# Mutations at an antibody interface with a pRGI00460 protein

Target, a protein or domain from the uncultured bacterium plasmid pRGI00460: MDVVIRDAKTIEEFKNRRADMEQRATHYYETHRAACEDWRDGEPSRALYSWDGSFIVEYTSGRWWHYRDTSSGVEWY

Starting antibody Fv, numbered sequentially along its heavy (H:) and light (L:) chains, with target residues left unprefixed below: VH: QVQLQQSRAELARPGASVKMSCKASGYTSPNSFMQWVKQRPGQALEWIGYINTYNGKTKNNQKFKDKATLTADKSSSTAYMQLSSLTSDDSAVYYCARWEFLDQYWGQGTTLTVSS VL: DIVLTQSPAILSVTPGDSVSLSCRASQSVGYFLHWYQQRSHESPRLLITYASYLASGIPSRFSGNGSGTDFTLNINSVETEDFGMYFCQQMGGKTFTFGGGTKLEIK

Co-folded model of the target and the binder:
Amino acid sequence: MDVVIRDAKTIEEFKNRRADMEQRATHYYETHRAACEDWRDGEPSRALYSWDGSFIVEYTSGRWWHYRDTSSGVEWY
Amino acid sequence: QVQLQQSRAELARPGASVKMSCKASGYTSPNSFMQWVKQRPGQALEWIGYINTYNGKTKNNQKFKDKATLTADKSSSTAYMQLSSLTSDDSAVYYCARWEFLDQYWGQGTTLTVSS
Amino acid sequence: DIVLTQSPAILSVTPGDSVSLSCRASQSVGYFLHWYQQRSHESPRLLITYASYLASGIPSRFSGNGSGTDFTLNINSVETEDFGMYFCQQMGGKTFTFGGGTKLEIK
């Protein structure tokens, strides 16, 4: 899985941000997949923080979703 | 693959309103954003706002809060922008642009001329 | 609003030259900075997104770098089709403002 990190100043900061983003992508993937009876998008392939304030996960299908945490759980669009 | 077709040029009088359209065709993602941009002749681009094509939520430049109203019709894959209380300062080319992840698609522009 | 200052306003070059265009933000925008090309009488075209991602179909002679307040668009070995206007846009603030543009013209 590739992640977008553009402003890390040290190797350690880069590694920590990558791990955090991979964990977040995995969490959104598992939550979204669990809500679907027939998941067809495969696995996470790329992730980034979007300009609209959401987190994007692209899947091996080539499809992608925006994710946000809300008081009632994970929202995707 | 995605193509955006904007409505034809508009000629309007001061004080009127116009509603222009931006229709998406080809394979489109349901979870994208349609943005609107103003450009007067020889000038830089101005961001008007966007509409989320999935949930209909909007975000507007404060400058255009009372000028532009953004809507979308999901069933026809068409976004709309209504401009109200027109003045000569509203004469410009208006573009729609669709953001789909890392890809962006632009309409051809709609020219609005406001004259007395 | 975050002000984007592009410099130079006009850049006159010969095809084959390599150039750098500057975009400076009045406040940090993180990496939410995008570059566009607009040829005369055409719609804008996305070149670079998120400071450094090359958009689909854009030649590899284009590249972007920077974060925070200082951003650069690089064109390695300018070609004749590259002449036109270049704009940056930030999406880190409340209003997604554009820079005033740099005109790339033939010397």
């Amino acid at each position: 899985m590739d992640v977008v990190i553009r402003d890390a100043k040290t190797i350690e900061e880069f590694k920590n941000r990558r791990a955090d983003m991979e964990q977040r992508a995995t969490h959104y993937y598992e939550t979204h997949r669990a809500a679907c009876e027939d998941w067809r998008d495969g696995e996470p392939s790329r992730a980034l923080y979007s300009w609209d304030g959401s987190f994007i996960v692209e899947y091996t299908s080539g499809r992608w979703w925006h994710y946000r945490d809300t008081s009632s759980g994970v929202e995707w669009y | 693959q995605v193509q955006l077709q904007q409505s034809r040029a508009e000629l309007a009088r001061p004080g009127a309103s116009v509603k222009m359209s931006c229709k998406a065709s080809g394979y489109t993602s349901p979870n994208s954003f349609m943005q609107w941009v103003k450009q007067r002749p020889g000038q830089a681009l101005e961001w008007i706002g966007y509409i989320n094509t999935y949930n209909g939520k909007t975000k507007n430049n404060q400058k255009f809060k009372d000028k532009a109203t953004l809507t979308a019709d999901k069933s026809s894959s068409t976004a709309y922008m209504q401009l109200s209380s027109l003045t000569s300062d509203d004469s410009a080319v208006y573009y729609c642009a669709r953001w789909e992840f890392l890809d962006q698609y632009w309409g051809q522009g709609t020219t609005l001329t406001v004259s007395s | 609003d975050i002000v984007l200052t592009q410099s130079p306003a006009i850049l006159s070059v010969t095809p084959g030259d390599s150039v750098s265009l500057s975009c400076r933000a009045s406040q940090s925008v993180g990496y939410f900075l995008h570059w566009y090309q607009q040829r005369s009488h055409e719609s804008p075209r996305l070149l670079i997104t998120y400071a450094s991602y090359l958009a689909s179909g854009i030649p590899s002679r284009f590249s972007g770098n920077g974060s925070g307040t200082d951003f650069t668009l690089n064109i390695n070995s300018v070609e004749t089709e590259d002449f036109g206007m270049y704009f940056c846009q930030q999406m880190g603030g409340k209003t997604f403002t554009f820079g005033g543009g740099t005109k790339l013209e033939i010397k």

All structures and binding outcomes were computed, and none was measured.

## Contacts with Trp64, Arg6 and Trp51

The first trial, H:p.Glu100Arg, reversed the charge of a CDR-H3 residue lying against target Trp64. Judged against the parent sequence, it conferred diminished predicted binding and was dropped. Arginine still touched Trp64, and H:Phe33 gained Tyr77, so the contacts did not explain the loss. A positive charge may be unwelcome at a site containing Arg46 and Arg63.

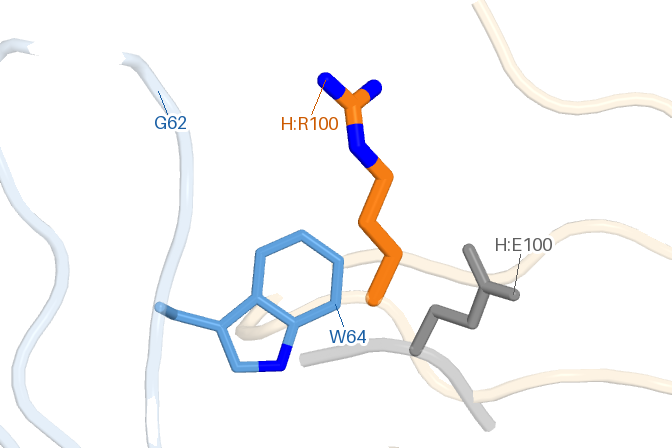
H:p.Glu100Arg is shown with target Gly62 and Trp64, with the old side chain gray, the new one orange and target residues blue. The close-ups each come from a single predicted structure, whose polar contacts are dashed; the text counts only contacts that most of the models share.

L:p.Ser52Asn replaced a CDR-L2 serine hydrogen-bonded to Arg6. The predicted binding call was essentially no change, and serine stayed. Asparagine kept the bond and also rested against Arg6, suggesting that either small polar residue could serve.

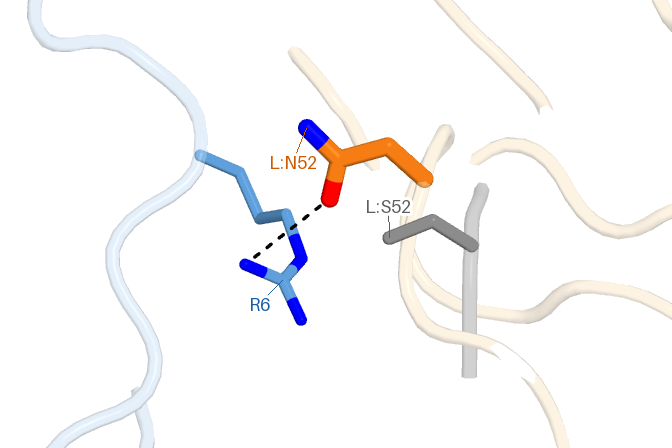
L:p.Ser52Asn is shown with target Arg6.

H:p.Tyr50Phe removed the hydroxyl from a CDR-H2 ring packed against Trp51. With it in place, the target was predicted to be engaged far worse than by the parent sequence. No reliable pose emerged. The hydroxyl may have mattered, although tyrosine's contacts did not show why.

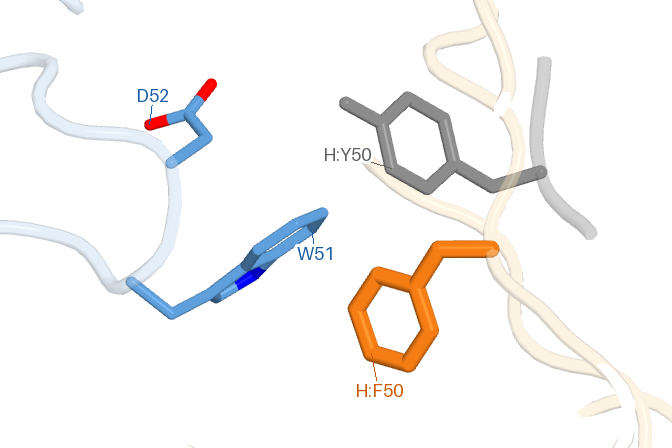
H:p.Tyr50Phe is shown with target Trp51 and Asp52.

## The heavy-chain loops on the target's strands

H:p.Phe101Met changed the CDR-H3 residue covering Arg46, Leu48, Ile56, Glu58 and Trp64. The variant showed a predicted affinity gain and became the parent sequence. Methionine touched the same residues, while L:Tyr31 gained Asp7. A flexible side chain may have fitted this partly nonpolar, partly charged patch better than phenylalanine did.

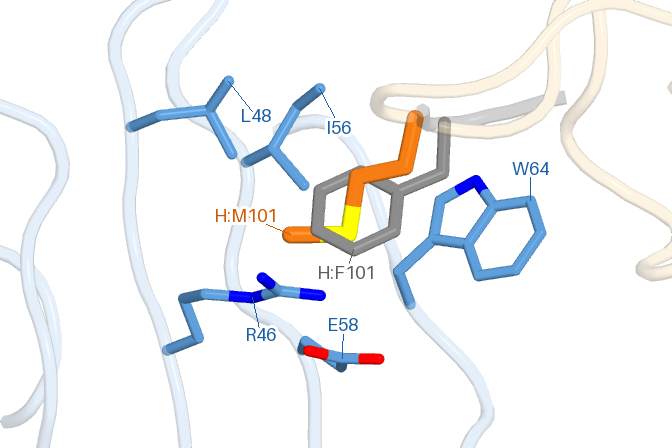
H:p.Phe101Met is shown with target Arg46, Leu48, Ile56, Glu58 and Trp64.

H:p.Asn52Ala shortened a CDR-H2 residue that only grazed Tyr77. The expectation from modelling was weaker binding, and asparagine was retained. Alanine made no lasting target contact, and H:Tyr54 lost its contact with Trp65. The asparagine may have helped to position its loop.

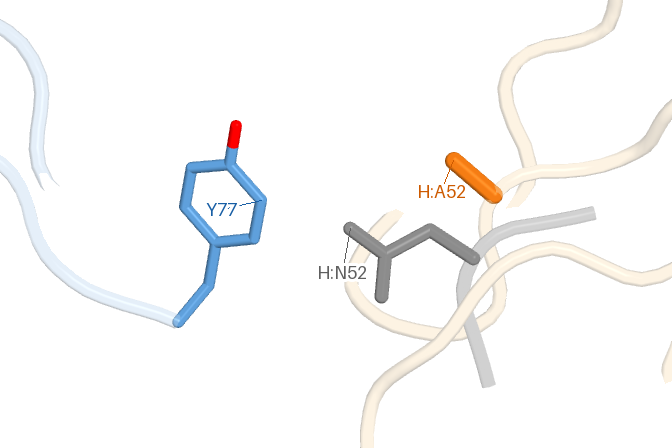
H:p.Asn52Ala is shown with target Tyr77.

The next trial paired H:p.Ser29Phe, at a CDR-H1 residue touching Trp64, with H:p.Met101Tyr on the patch around Leu48. Compared with the parent sequence, the pair produced much looser predicted binding and was discarded. H:Phe29 reached Arg63 as well as Trp64, while H:Tyr101 gave up Arg46 and hydrogen-bonded to Glu58. Across the interface, L:Tyr50 lost a hydrogen bond to the Trp51 backbone and L:Tyr53 lost one to Arg46. The added bulk may have shifted the binder, but neither mutation could be blamed individually.

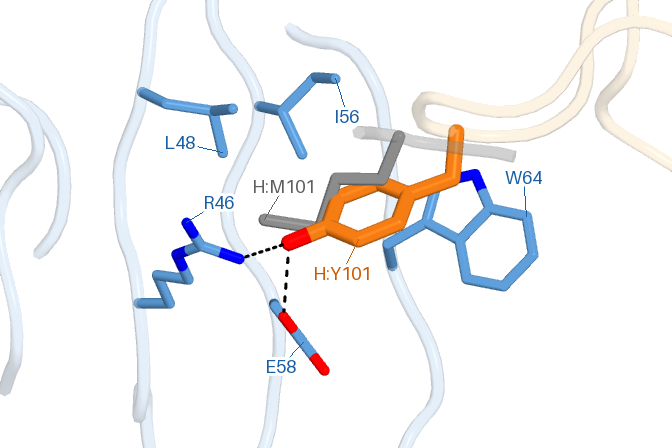
H:p.Met101Tyr is shown with target Arg46, Leu48, Ile56, Glu58 and Trp64.

## The light chain around Trp51

L:p.Tyr50Arg and L:p.Phe96Leu were tested together. The CDR-L2 tyrosine had packed against Leu48, Ser50 and Trp51 and bonded to the Trp51 backbone, while the CDR-L3 phenylalanine also touched Trp51. Relative to the parent sequence, the pair conferred greatly diminished predicted binding. L:Arg50 touched Trp51 and bonded to the Ser50 backbone but no longer reached Leu48, and L:Leu96 had no steady partner. CDR-H1 gained contacts around Trp64, whereas L:Tyr31 lost Arg6 and Asp7. Removing both rings probably loosened the hold on Trp51 and let the binder shift.

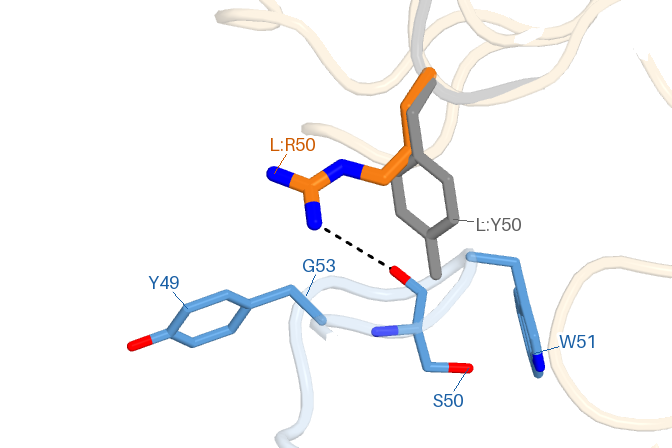
L:p.Tyr50Arg is shown with target Tyr49, Ser50, Trp51 and Gly53, with the old binder laid onto the new pose.

L:p.Phe32Trp enlarged a CDR-L1 ring lying on Ser50 and Trp51, and the accompanying L:p.Met91Leu altered a CDR-L3 neighbor of Trp51. The predicted binding call was a large loss, and neither was kept. The complex could not be modelled with confidence. A larger ring, a branched side chain or both may have crowded Trp51.

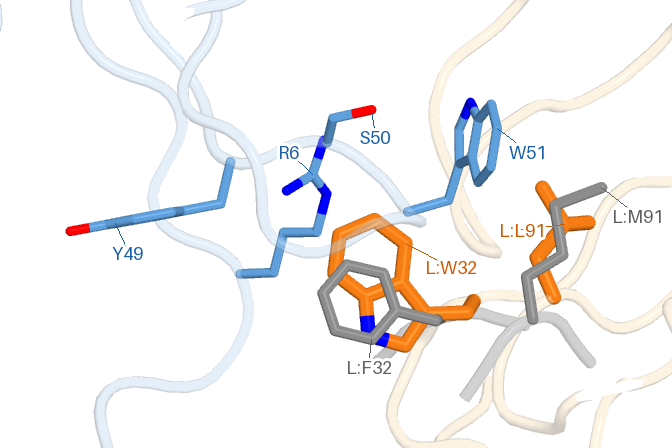
L:p.Phe32Trp and L:p.Met91Leu are shown with target Arg6, Tyr49, Ser50 and Trp51.

## CDR-H1 and CDR-H3

H:p.Asn31Ile replaced a CDR-H1 residue that hydrogen-bonded to the Trp64 backbone and leaned on Tyr77. With isoleucine in place, predicted engagement was worse than for the parent sequence. It packed against Trp65 and Tyr77 without the hydrogen bonding, and H:Tyr54 lost Trp65. Nonpolar contact apparently could not replace an amide beside the target backbone.

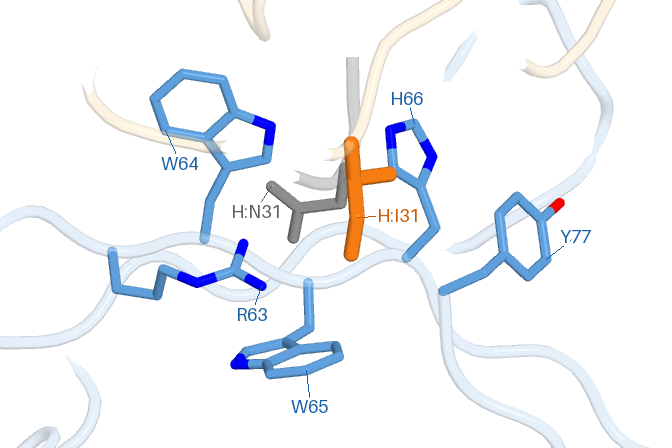
H:p.Asn31Ile is shown with target Arg63, Trp64, Trp65, His66 and Tyr77.

H:p.Trp99Ser exchanged a large CDR-H3 ring against Trp51 for a small polar group. The variant showed a large predicted affinity loss and was set aside. It yielded no dependable pose. Serine probably left too little nonpolar surface beside Trp51.

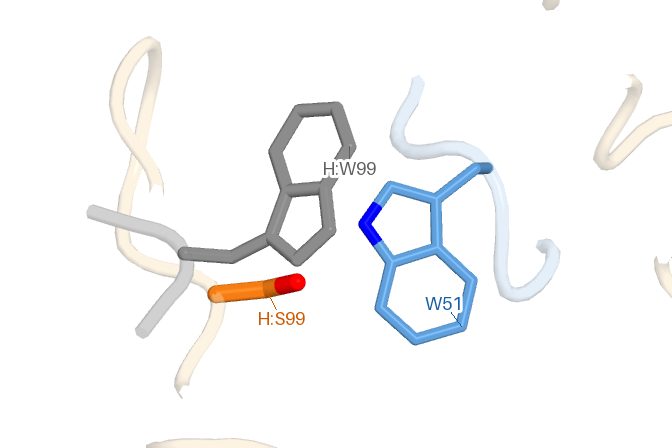
H:p.Trp99Ser is shown with target Trp51.

H:p.Trp99Ile changed that same Trp51 contact, this time together with H:p.Met101Tyr, where methionine covered Arg46, Leu48, Ile56, Glu58 and Trp64. The pair was expected to strengthen binding, and both mutations entered the parent sequence. H:Ile99 still packed against Trp51, and H:Tyr101 again traded the Arg46 contact for a hydrogen bond to Glu58. L:Tyr31 left Asp7, reached Val4 and bonded to the Tyr49 backbone, while L:Tyr50 bonded to Ser50. H:Tyr54 lost Trp65, and H:Leu102 lost Leu48.

A smaller hydrophobe at H:99 may have let the light chain settle differently, though neither mutation was tested alone. Because H:Tyr101 had also appeared in a losing pair, its value probably depended on the accompanying change.

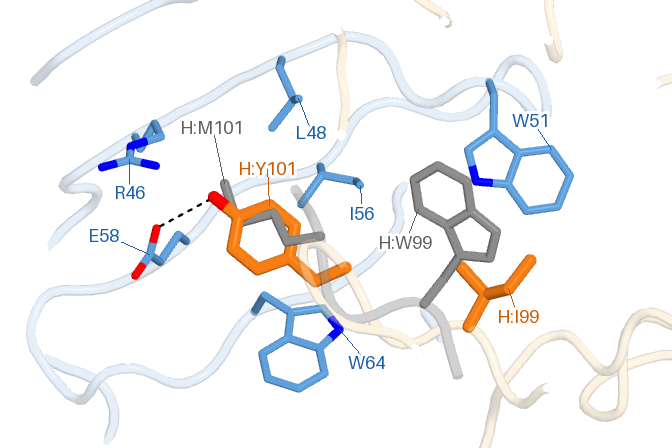
H:p.Met101Tyr and H:p.Trp99Ile are shown with target Arg46, Leu48, Trp51, Ile56, Glu58 and Trp64.

## Polar contacts of the interface rings

L:p.Tyr50His replaced the ring that packed against Leu48, Ser50 and Trp51 and now bonded to Ser50. Compared with the parent sequence, it produced much looser predicted binding. Histidine merely brushed Arg6, and L:Tyr53 lost Arg46. Consistent with the earlier pair containing arginine here, the position seemed to need tyrosine's broad ring and reach.

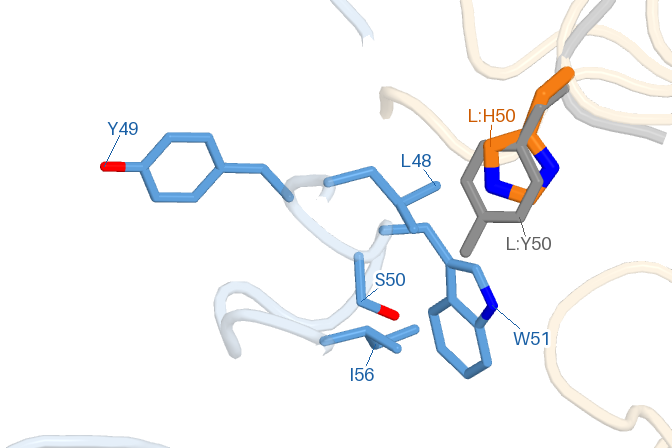
L:p.Tyr50His is shown with target Leu48, Tyr49, Ser50, Trp51 and Ile56.

H:p.Tyr54Asn was combined with H:p.Tyr101Phe. H:Tyr54, in CDR-H2, had packed against Glu75 and Tyr77 and bonded to Glu75, while H:Tyr101 had bonded to Glu58. Judged against the parent sequence, the pair sharply diminished predicted binding. H:Asn54 only skimmed Tyr77, H:Phe101 kept its packing without the bond, and H:Phe33 lost His66. Losing both hydroxyl-to-carboxylate bonds was a plausible cause, but their separate contributions were unresolved.

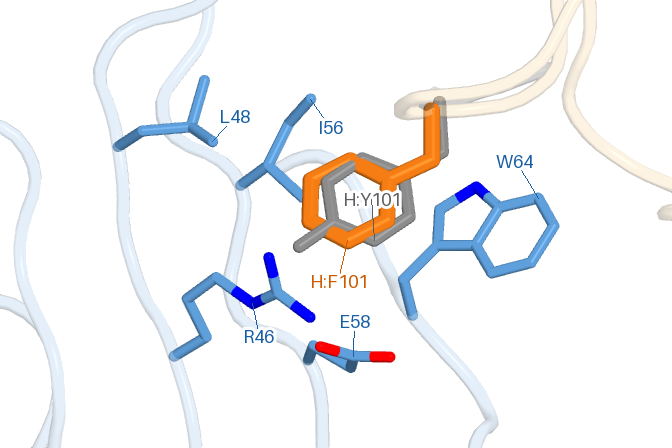
H:p.Tyr101Phe is shown with target Arg46, Leu48, Ile56, Glu58 and Trp64.

## The rim of the interface

H:p.Asn55Gln lengthened a CDR-H2 residue with no stable target contact. The predicted binding call was a loss, so asparagine remained. Glutamine made only faint contact with Arg68, Glu75 and Tyr77, and H:Phe33 lost His66. The longer side chain may have disturbed the loop while offering little in return.

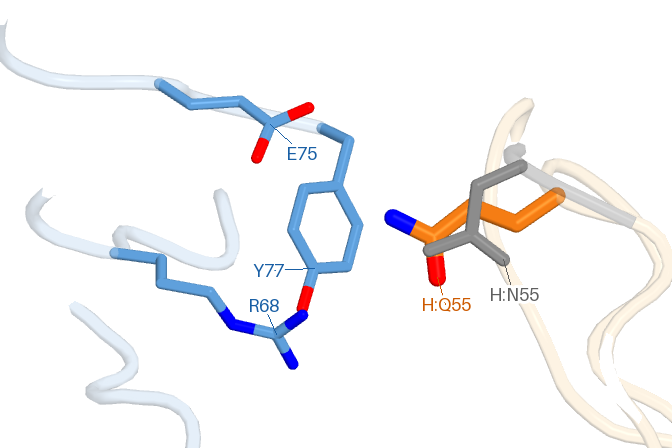
H:p.Asn55Gln is shown with target Arg68, Glu75 and Tyr77.

L:p.Tyr31Leu and L:p.Phe32Tyr changed adjacent CDR-L1 rings. The first had touched Val4 and Arg6 and bonded to the Tyr49 backbone, and the second had lain on Ser50 and Trp51. With both mutations in place, the target was predicted to be engaged far worse. L:Leu31 made only marginal contact with Val4, Ile5 and Arg6, while L:Tyr32 kept its packing and bonded to Arg6 and the Tyr49 backbone. L:Tyr50 gained a backbone bond to Trp51 but stopped packing against it, L:Ser52 lost its Arg6 bond, and H:Phe33 lost His66. The new bonds apparently did not offset the lost contacts.

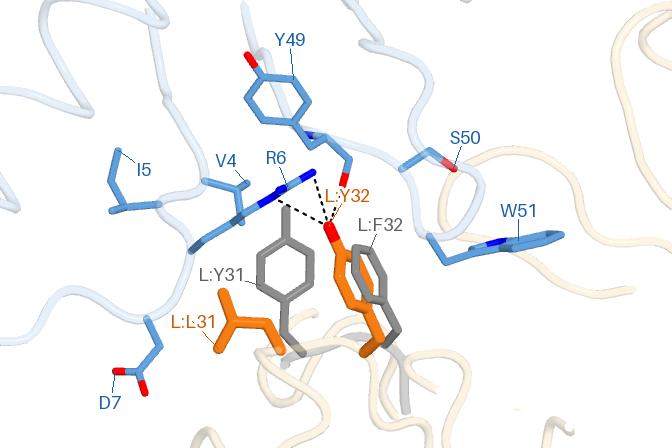
L:p.Phe32Tyr and L:p.Tyr31Leu are shown with target Val4, Arg6, Tyr49, Ser50 and Trp51.

## Trp51 between the two chains

H:p.Phe33Arg replaced a CDR-H1 ring touching Trp51, Asp52 and His66, while L:p.Met91Trp enlarged a contact with Trp51. The variant showed a large predicted affinity loss and was not retained. No convincing pose was obtained. Charge, excess bulk or both may have disrupted the packing around Trp51.

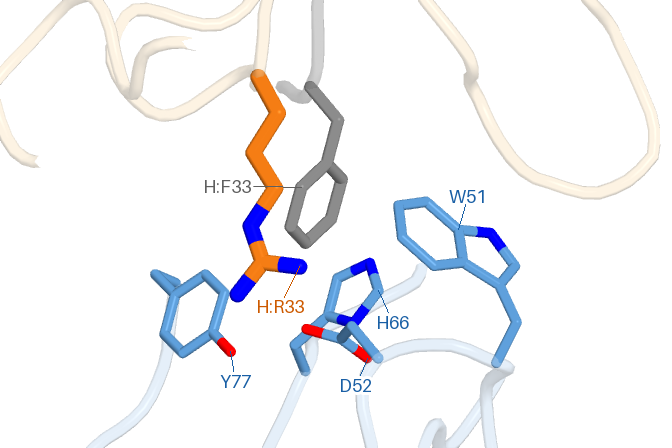
H:p.Phe33Arg is shown with target Trp51, Asp52, His66 and Tyr77, with the variant laid onto the parent's pose.

## The resulting interface

The best design carried H:p.Trp99Ile and H:p.Phe101Tyr relative to the start. It was predicted to bind far better than the starting antibody, with moderate confidence in the modelled interface.

Final sequence: VH: QVQLQQSRAELARPGASVKMSCKASGYTSPNSFMQWVKQRPGQALEWIGYINTYNGKTKNNQKFKDKATLTADKSSSTAYMQLSSLTSDDSAVYYCARIEYLDQYWGQGTTLTVSS VL: DIVLTQSPAILSVTPGDSVSLSCRASQSVGYFLHWYQQRSHESPRLLITYASYLASGIPSRFSGNGSGTDFTLNINSVETEDFGMYFCQQMGGKTFTFGGGTKLEIK

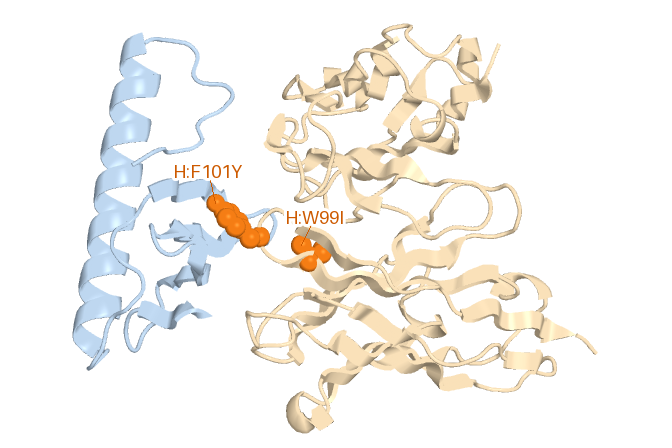
The whole final complex is shown with the target pale blue, the binder pale orange and side chains differing from the start as orange spheres.

The predictions favored enclosing target Trp51 with aromatic and nonpolar side chains: H:Phe33, H:Tyr50, H:Ile99, L:Phe32, L:Tyr50, L:Met91 and L:Phe96. On the patch formed by Leu48, Ile56, Glu58 and Trp64, they preferred methionine to phenylalanine at H:101, and preferred tyrosine further when paired with H:Ile99. Tyrosines appeared to suit sites offering both packing and a hydrogen bond, with H:Tyr101 at Glu58, H:Tyr54 at Glu75 and L:Tyr31 at the Tyr49 backbone. Toward the edges, the models favored asparagine at H:31, H:52 and H:55 and glutamate over arginine at H:100, and accepted serine or asparagine at L:52 opposite Arg6.

The predictions argued most strongly against serine at H:99, phenylalanine at H:50 and histidine at L:50. On evidence from paired mutations only, they also disfavored phenylalanine at H:29, removing the rings at H:54 or L:31, and adding charge or bulk around Trp51.